# Nanobody substitutions against an actinomycete NIPSNAP family protein

Target, a NIPSNAP family containing protein from Actinomycetes: MLYEVREYMVIPGRLSTVIELFNEVTLGLFAKHEMDLVHIGRTWIGQESLNELVYTMRFNDLAEMESKWTAFLQDPEWIAAITAKEADGPLYQSIRRRLLDPGPFDVKAG

Starting binder, a nanobody (VHH): QVQLVESGGGLVQAEGSLRLSCLVSGDVVSLFLMGWYRQAPGKQREFVARITADDTTYYADSVRGRFTISKDNSKKTLYLQMGSLQPEDTAVYYCRLDDFGMYWGQGTQVTVSS

The site on the target combined a helical surface from E66 to E86, a loop including P90 and Y92, and strands carrying R6, Q93 to I95, and R97. Numbering is sequential along each chain and follows no antibody scheme. All structures and binding effects here were model predictions, and experiments might show otherwise.

## Variant 1: D99S/G101S

Both positions lay in the binder's CDR3, where D99 grazed target L73 and G101 grazed target R97. With serine at each, computed binding went up, and the pair entered the running best.

S99 stayed at the fringe of L73, while S101 made a hydrogen bond to the backbone of target I95. That bond may have helped, but the substitutions came together and neither could take sole credit.

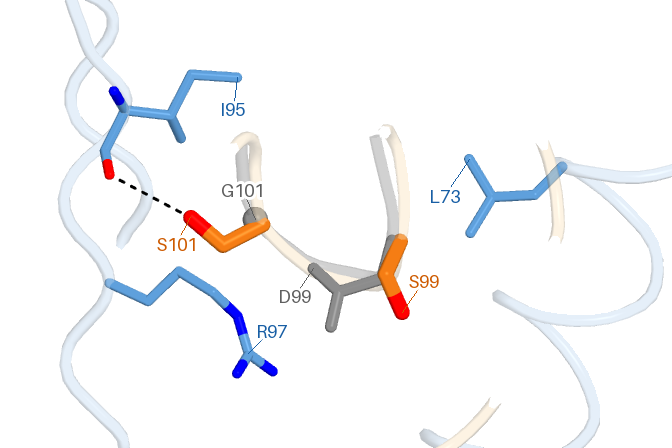
D99S/G101S near target L73, I95 and R97, with old side chains in gray, new ones in orange and target residues in blue. Each close-up shows one of several predicted models, with close polar atoms joined by dashes; the text counts only contacts that most of the models share.

## Variant 2: D98Y

D98, also in CDR3, had no lasting contact with the target. Tyrosine gave higher predicted affinity and was carried forward.

Y98 lay against target W78, I82, E86 and Y92 and hydrogen-bonded to E86. Among other shifts, binder W104 gained a hydrogen bond to the backbone of target Y92. The ring probably filled a largely hydrophobic space, and removing a negative charge near E86 may also have helped.

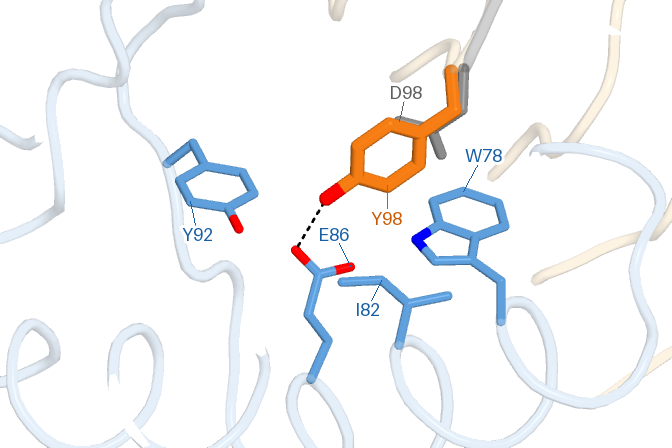
D98Y with target W78, I82, E86 and Y92.

## Variant 3: F32I/S101R

F32 in CDR1 rested on target T70, L73 and Q74, while binder S101 bonded to target I95 and touched R97. Predicted binding became much weaker, and the pair was dropped.

The complex could not be modelled reliably, so no contacts were available to divide the loss between the substitutions.

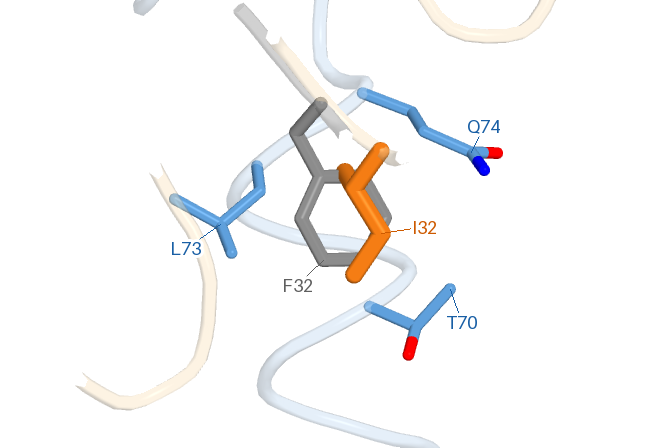
F32I with target T70, L73 and Q74.

## Variant 4: Y98D/S99D

This variant restored the starting aspartates in CDR3, replacing Y98, which met target W78, I82, E86 and Y92, and S99, which skimmed target L73. Computed binding went down sharply, leaving the running best unchanged.

D98 held no stable contact, and D99 remained marginal. Losing the ring and its hydrogen bond was a likely cause, though position 99 could have contributed.

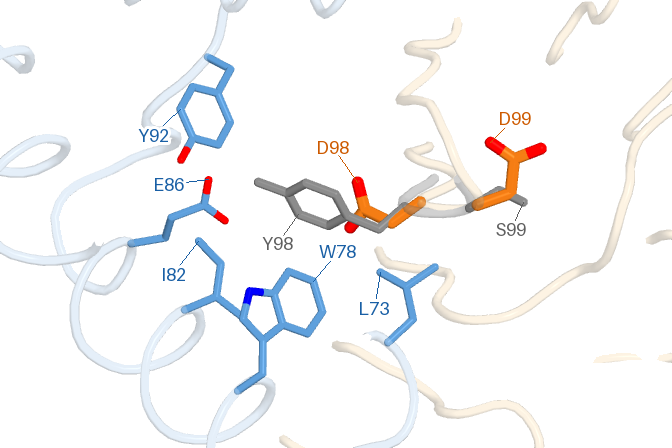
Y98D/S99D with target L73, W78, I82, E86 and Y92.

## Variant 5: R96L/Y98K

Binder R96 in CDR3 formed a salt bridge with target E86, the same glutamate that Y98 bonded to from its place beside target W78, I82 and Y92. The variant had far lower predicted affinity and was set aside.

L96 made no persistent contact, and K98 only brushed W78 and I82, forming no replacement salt bridge. A nearby positive charge apparently could not make up for the combined loss of the arginine and the ring.

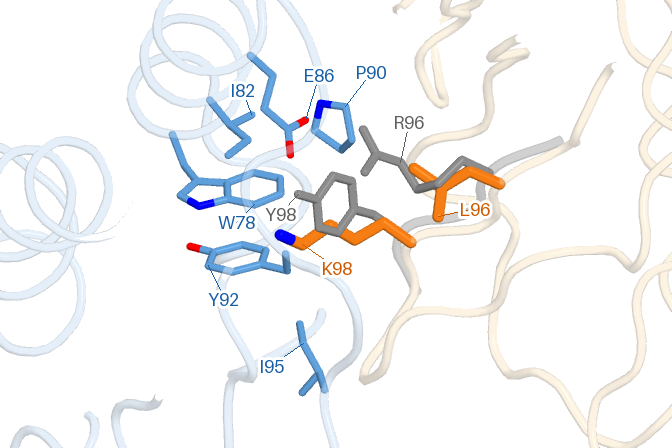
R96L/Y98K with target W78, I82, E86, P90, Y92 and I95.

## Variant 6: S101D

Binder S101 hydrogen-bonded to the backbone of target I95 and leaned on R97. Aspartate weakened predicted binding, so serine stayed.

D101 still touched R97, without a salt bridge, but the I95 bond disappeared, as did the bond from binder W104 to target Y92. A serine hydroxyl can donate a hydrogen bond and a carboxylate cannot, which may explain the preference.

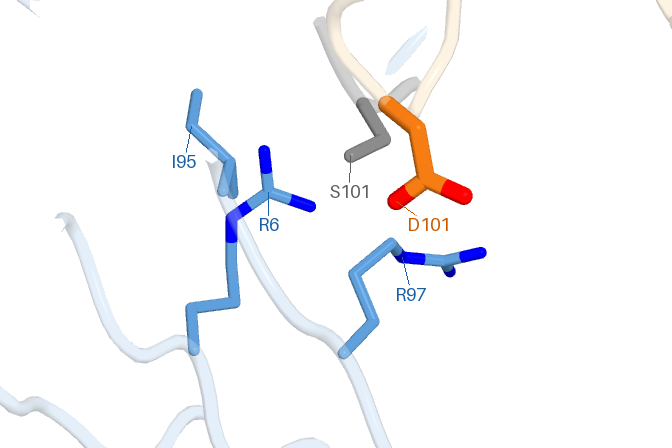
S101D with target R6, I95 and R97.

## Variant 7: F32S

The CDR1 ring covering target T70, L73 and Q74 was exchanged for serine. Computed binding fell steeply, and F32 was retained.

S32 reached only L73, and binder W104 lost its bond to target Y92. A small polar side chain probably left too much of this helical surface uncovered.

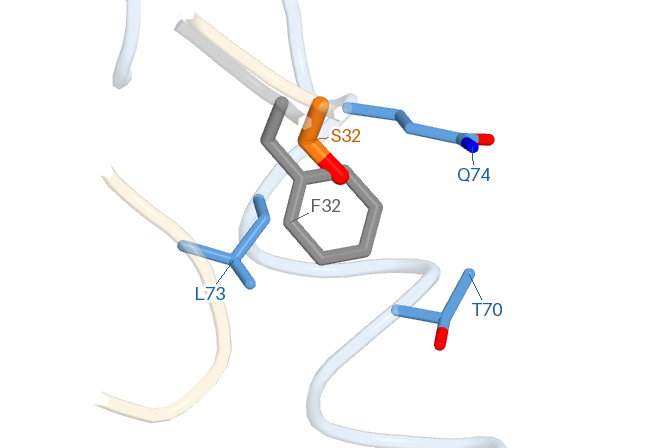
F32S with target T70, L73 and Q74.

## Variant 8: F100K

F100 in CDR3 sat against target E66, W69 and L73, with a backbone hydrogen bond to target R6. Predicted affinity was much lower with lysine, which was not kept.

K100 preserved the R6 bond and the contacts with E66 and W69, reached target R97 and formed a salt bridge with E66, but lost L73. The new charge pair seemed a poor trade for aromatic packing.

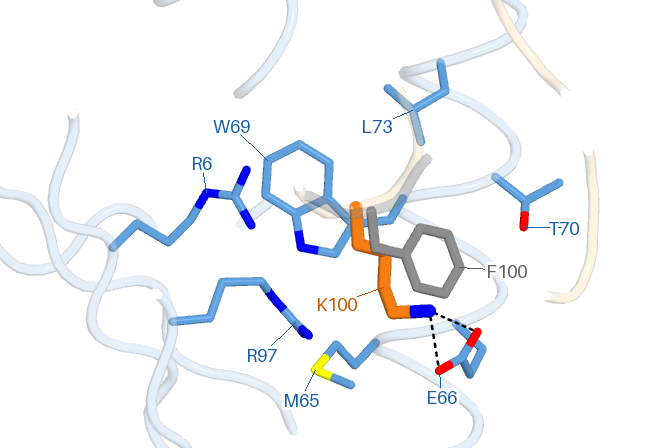
F100K with surrounding target residues, including R6, E66, W69, L73 and R97.

## Variant 9: S101W

Tryptophan replaced the binder serine that met target I95 and R97. The running best stood, as predicted binding was far weaker.

No dependable binding geometry emerged. The indole may have been too bulky to fit beside the target strand, but there were no contacts to confirm this.

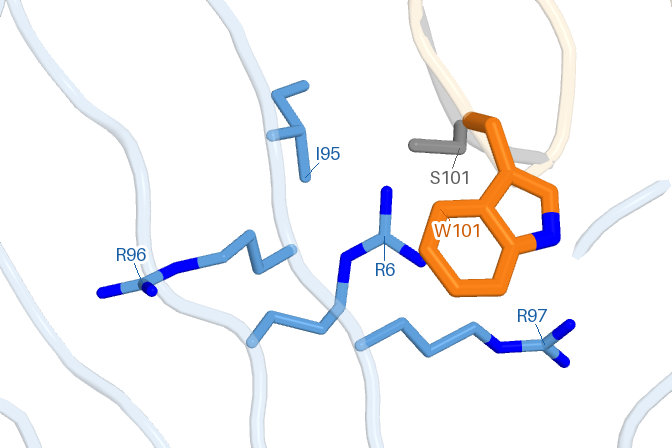
S101W with target R6, I95, R96 and R97.

## Variant 10: F100G

Glycine removed the binder side chain that lay on target E66, W69 and L73. A large drop in computed binding followed, and F100 stayed.

The binder could not be placed with confidence. Lost packing and a more flexible CDR3 were both plausible causes.

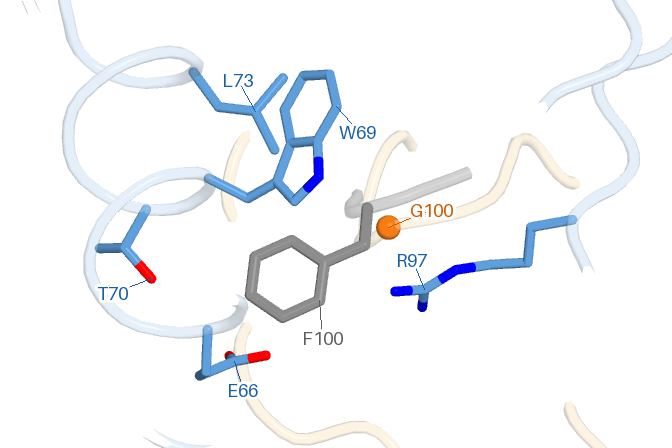
F100G with target E66, W69, T70, L73 and R97.

## Variant 11: R50L/M102E

R50 in CDR2 touched target T83 and formed a salt bridge with E86, while M102 in CDR3 lay along target Y92, S94 and I95. Predicted affinity came out far lower, and neither substitution was kept.

L50 made only glancing contact with target I79 and T83, as did E102 with Y92 and I95. Binder Y98 also lost target Y92, and contacts gained elsewhere did not compensate. The missing salt bridge, a charge placed on a hydrophobic patch, or both could have been responsible.

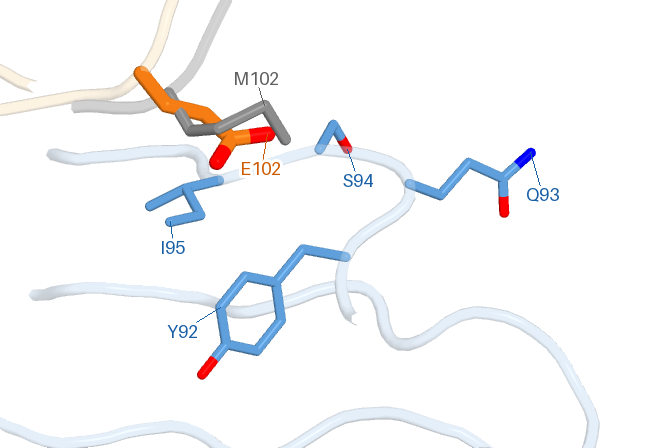
M102E with target Y92, Q93, S94 and I95.

## Variant 12: S30G

S30 in CDR1 had no sustained contact with the target. Glycine made predicted binding stronger and joined D98Y/D99S/G101S in the running best.

G30 did not engage the target either, so the contacts did not explain the gain. Glycine allows backbone angles that other residues disfavor, which might have suited this loop.

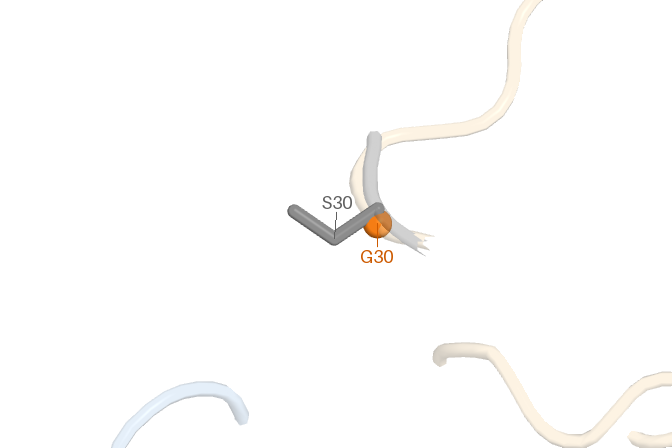
S30G, with no target residue close enough to be drawn.

## Variant 13: Y98D

Binder Y98, still against target W78, I82, E86 and Y92, was this time returned to aspartate on its own. Computed binding went down, and tyrosine was retained.

D98 kept none of those contacts, supporting a direct role for the ring. The loss was smaller than with Y98D/S99D, hinting that S99 mattered too, although that pair had been tried without G30.

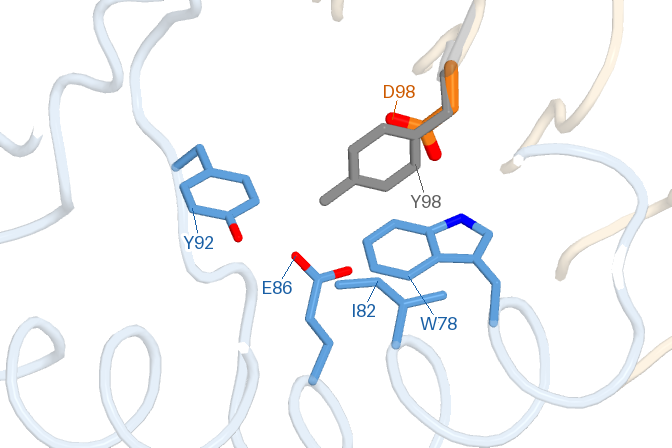
Y98D with target W78, I82, E86 and Y92.

## Variant 14: Y58K/F100N

Y58 in CDR2 touched target T83, and binder F100 met target E66, W69 and L73 while bonding to R6. The pair lowered predicted affinity and was discarded.

K58 had no regular partner, and N100 kept only the backbone bond to R6. Binder L33 and R45 lost target W78 and P90, respectively, and binder R50 lost its salt bridge to target E86. Removing the rings may have loosened the wider interface, though their separate effects were unresolved.

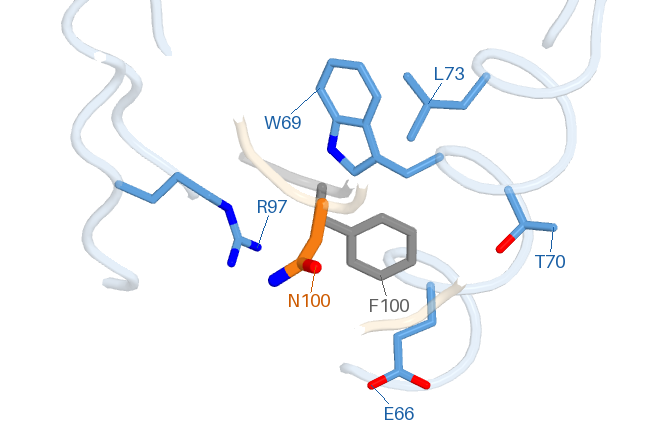
F100N with target E66, W69, T70, L73 and R97.

## Variant 15: S99V

Binder S99 made only faint contact with target L73. With valine, predicted binding was much weaker, so serine remained.

V99 touched L73 just as lightly, but binder Y98 and W104 both lost interactions with target Y92. The branched side chain may have altered the shape of CDR3, acting through its neighbors.

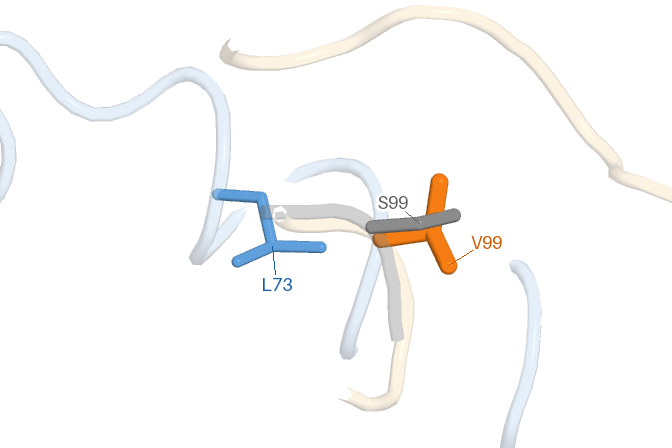
S99V with target L73.

## Variant 16: S101Y

Tyrosine took the place of binder S101, next to target R97 and the I95 backbone. Computed binding went far down, and the running best was unchanged.

Y101 touched R97 but made no bond to I95, and binder Y98 and W104 lost their hold on target Y92. A hydroxyl at the end of a long ring probably could not sit where serine's had.

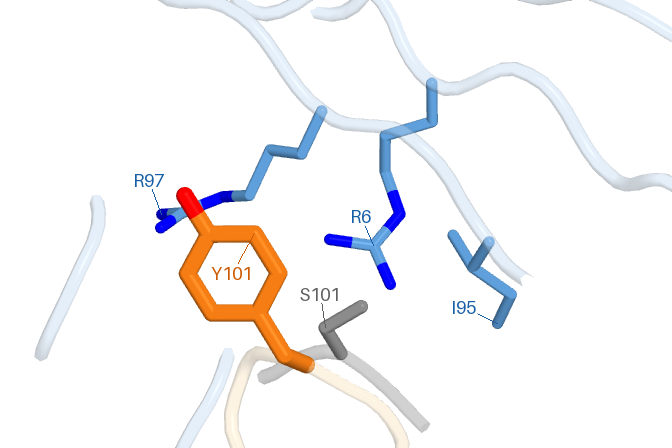
S101Y with target R6, I95 and R97.

## Variant 17: Y58S/Y98W

Binder Y58 rested on target T83, while binder Y98 contacted target W78, I82 and Y92 and bonded to E86. Predicted affinity was essentially unchanged, and the pair was not adopted.

S58 made no lasting contact. W98 kept W78, I82 and Y92 and added target I95, but lost E86, and binder R50 lost its salt bridge to that residue. Broader hydrophobic contact may have offset the polar losses, though opposing effects of the two substitutions were also possible.

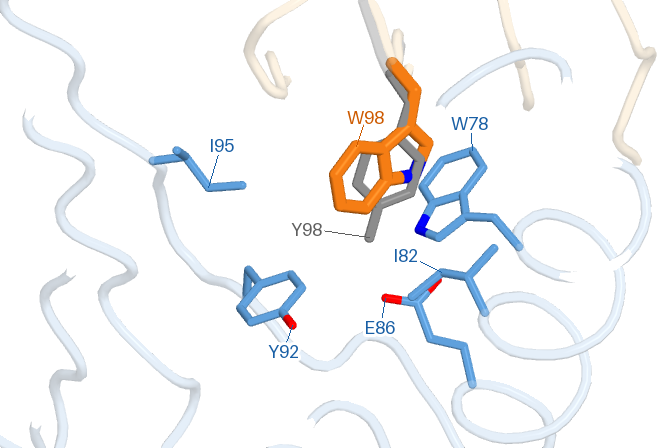
Y98W with target W78, I82, E86, Y92 and I95.

## Final design: S30G/D98Y/D99S/G101S

Variant 12 was the best overall, with far stronger predicted binding than the start and a confidently modelled interface.

Final sequence: QVQLVESGGGLVQAEGSLRLSCLVSGDVVGLFLMGWYRQAPGKQREFVARITADDTTYYADSVRGRFTISKDNSKKTLYLQMGSLQPEDTAVYYCRLYSFSMYWGQGTQVTVSS

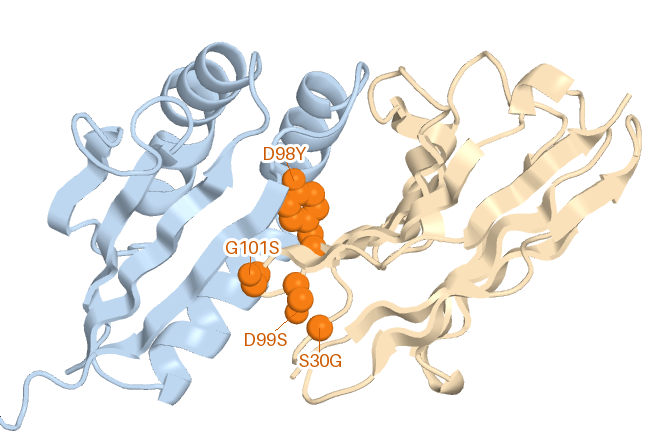
The whole final complex, with the target in pale blue, the binder in pale orange and side chains that differ from the start as orange spheres.

## What this target wants from a binder

The predictions favored aromatic side chains against the target's helices: binder F32 on T70, L73 and Q74, binder F100 on E66, W69 and L73, and binder Y98 among W78, I82 and loop residue Y92. Tryptophan at 98 was tolerated alongside Y58S.

Target E86 was the polar center, met by salt bridges from binder R50 and R96 and hydrogen bonds from binder Y37 and Y98. Binder M102 covered target Y92, S94 and I95. R50, R96 and M102 were changed only in paired substitutions, so their individual value remained an inference. Framework residues Y37, R45 and W104 met target P90 and were never varied.

Small residues were preferred beside the binder's aromatics: serine at 101 to bond with the target backbone, serine at 99 and glycine at 30. The predictions argued against bulk or negative charge at 101, valine at 99, and trading the rings at 32, 98 or 100 for small or charged side chains, even when a new salt bridge formed.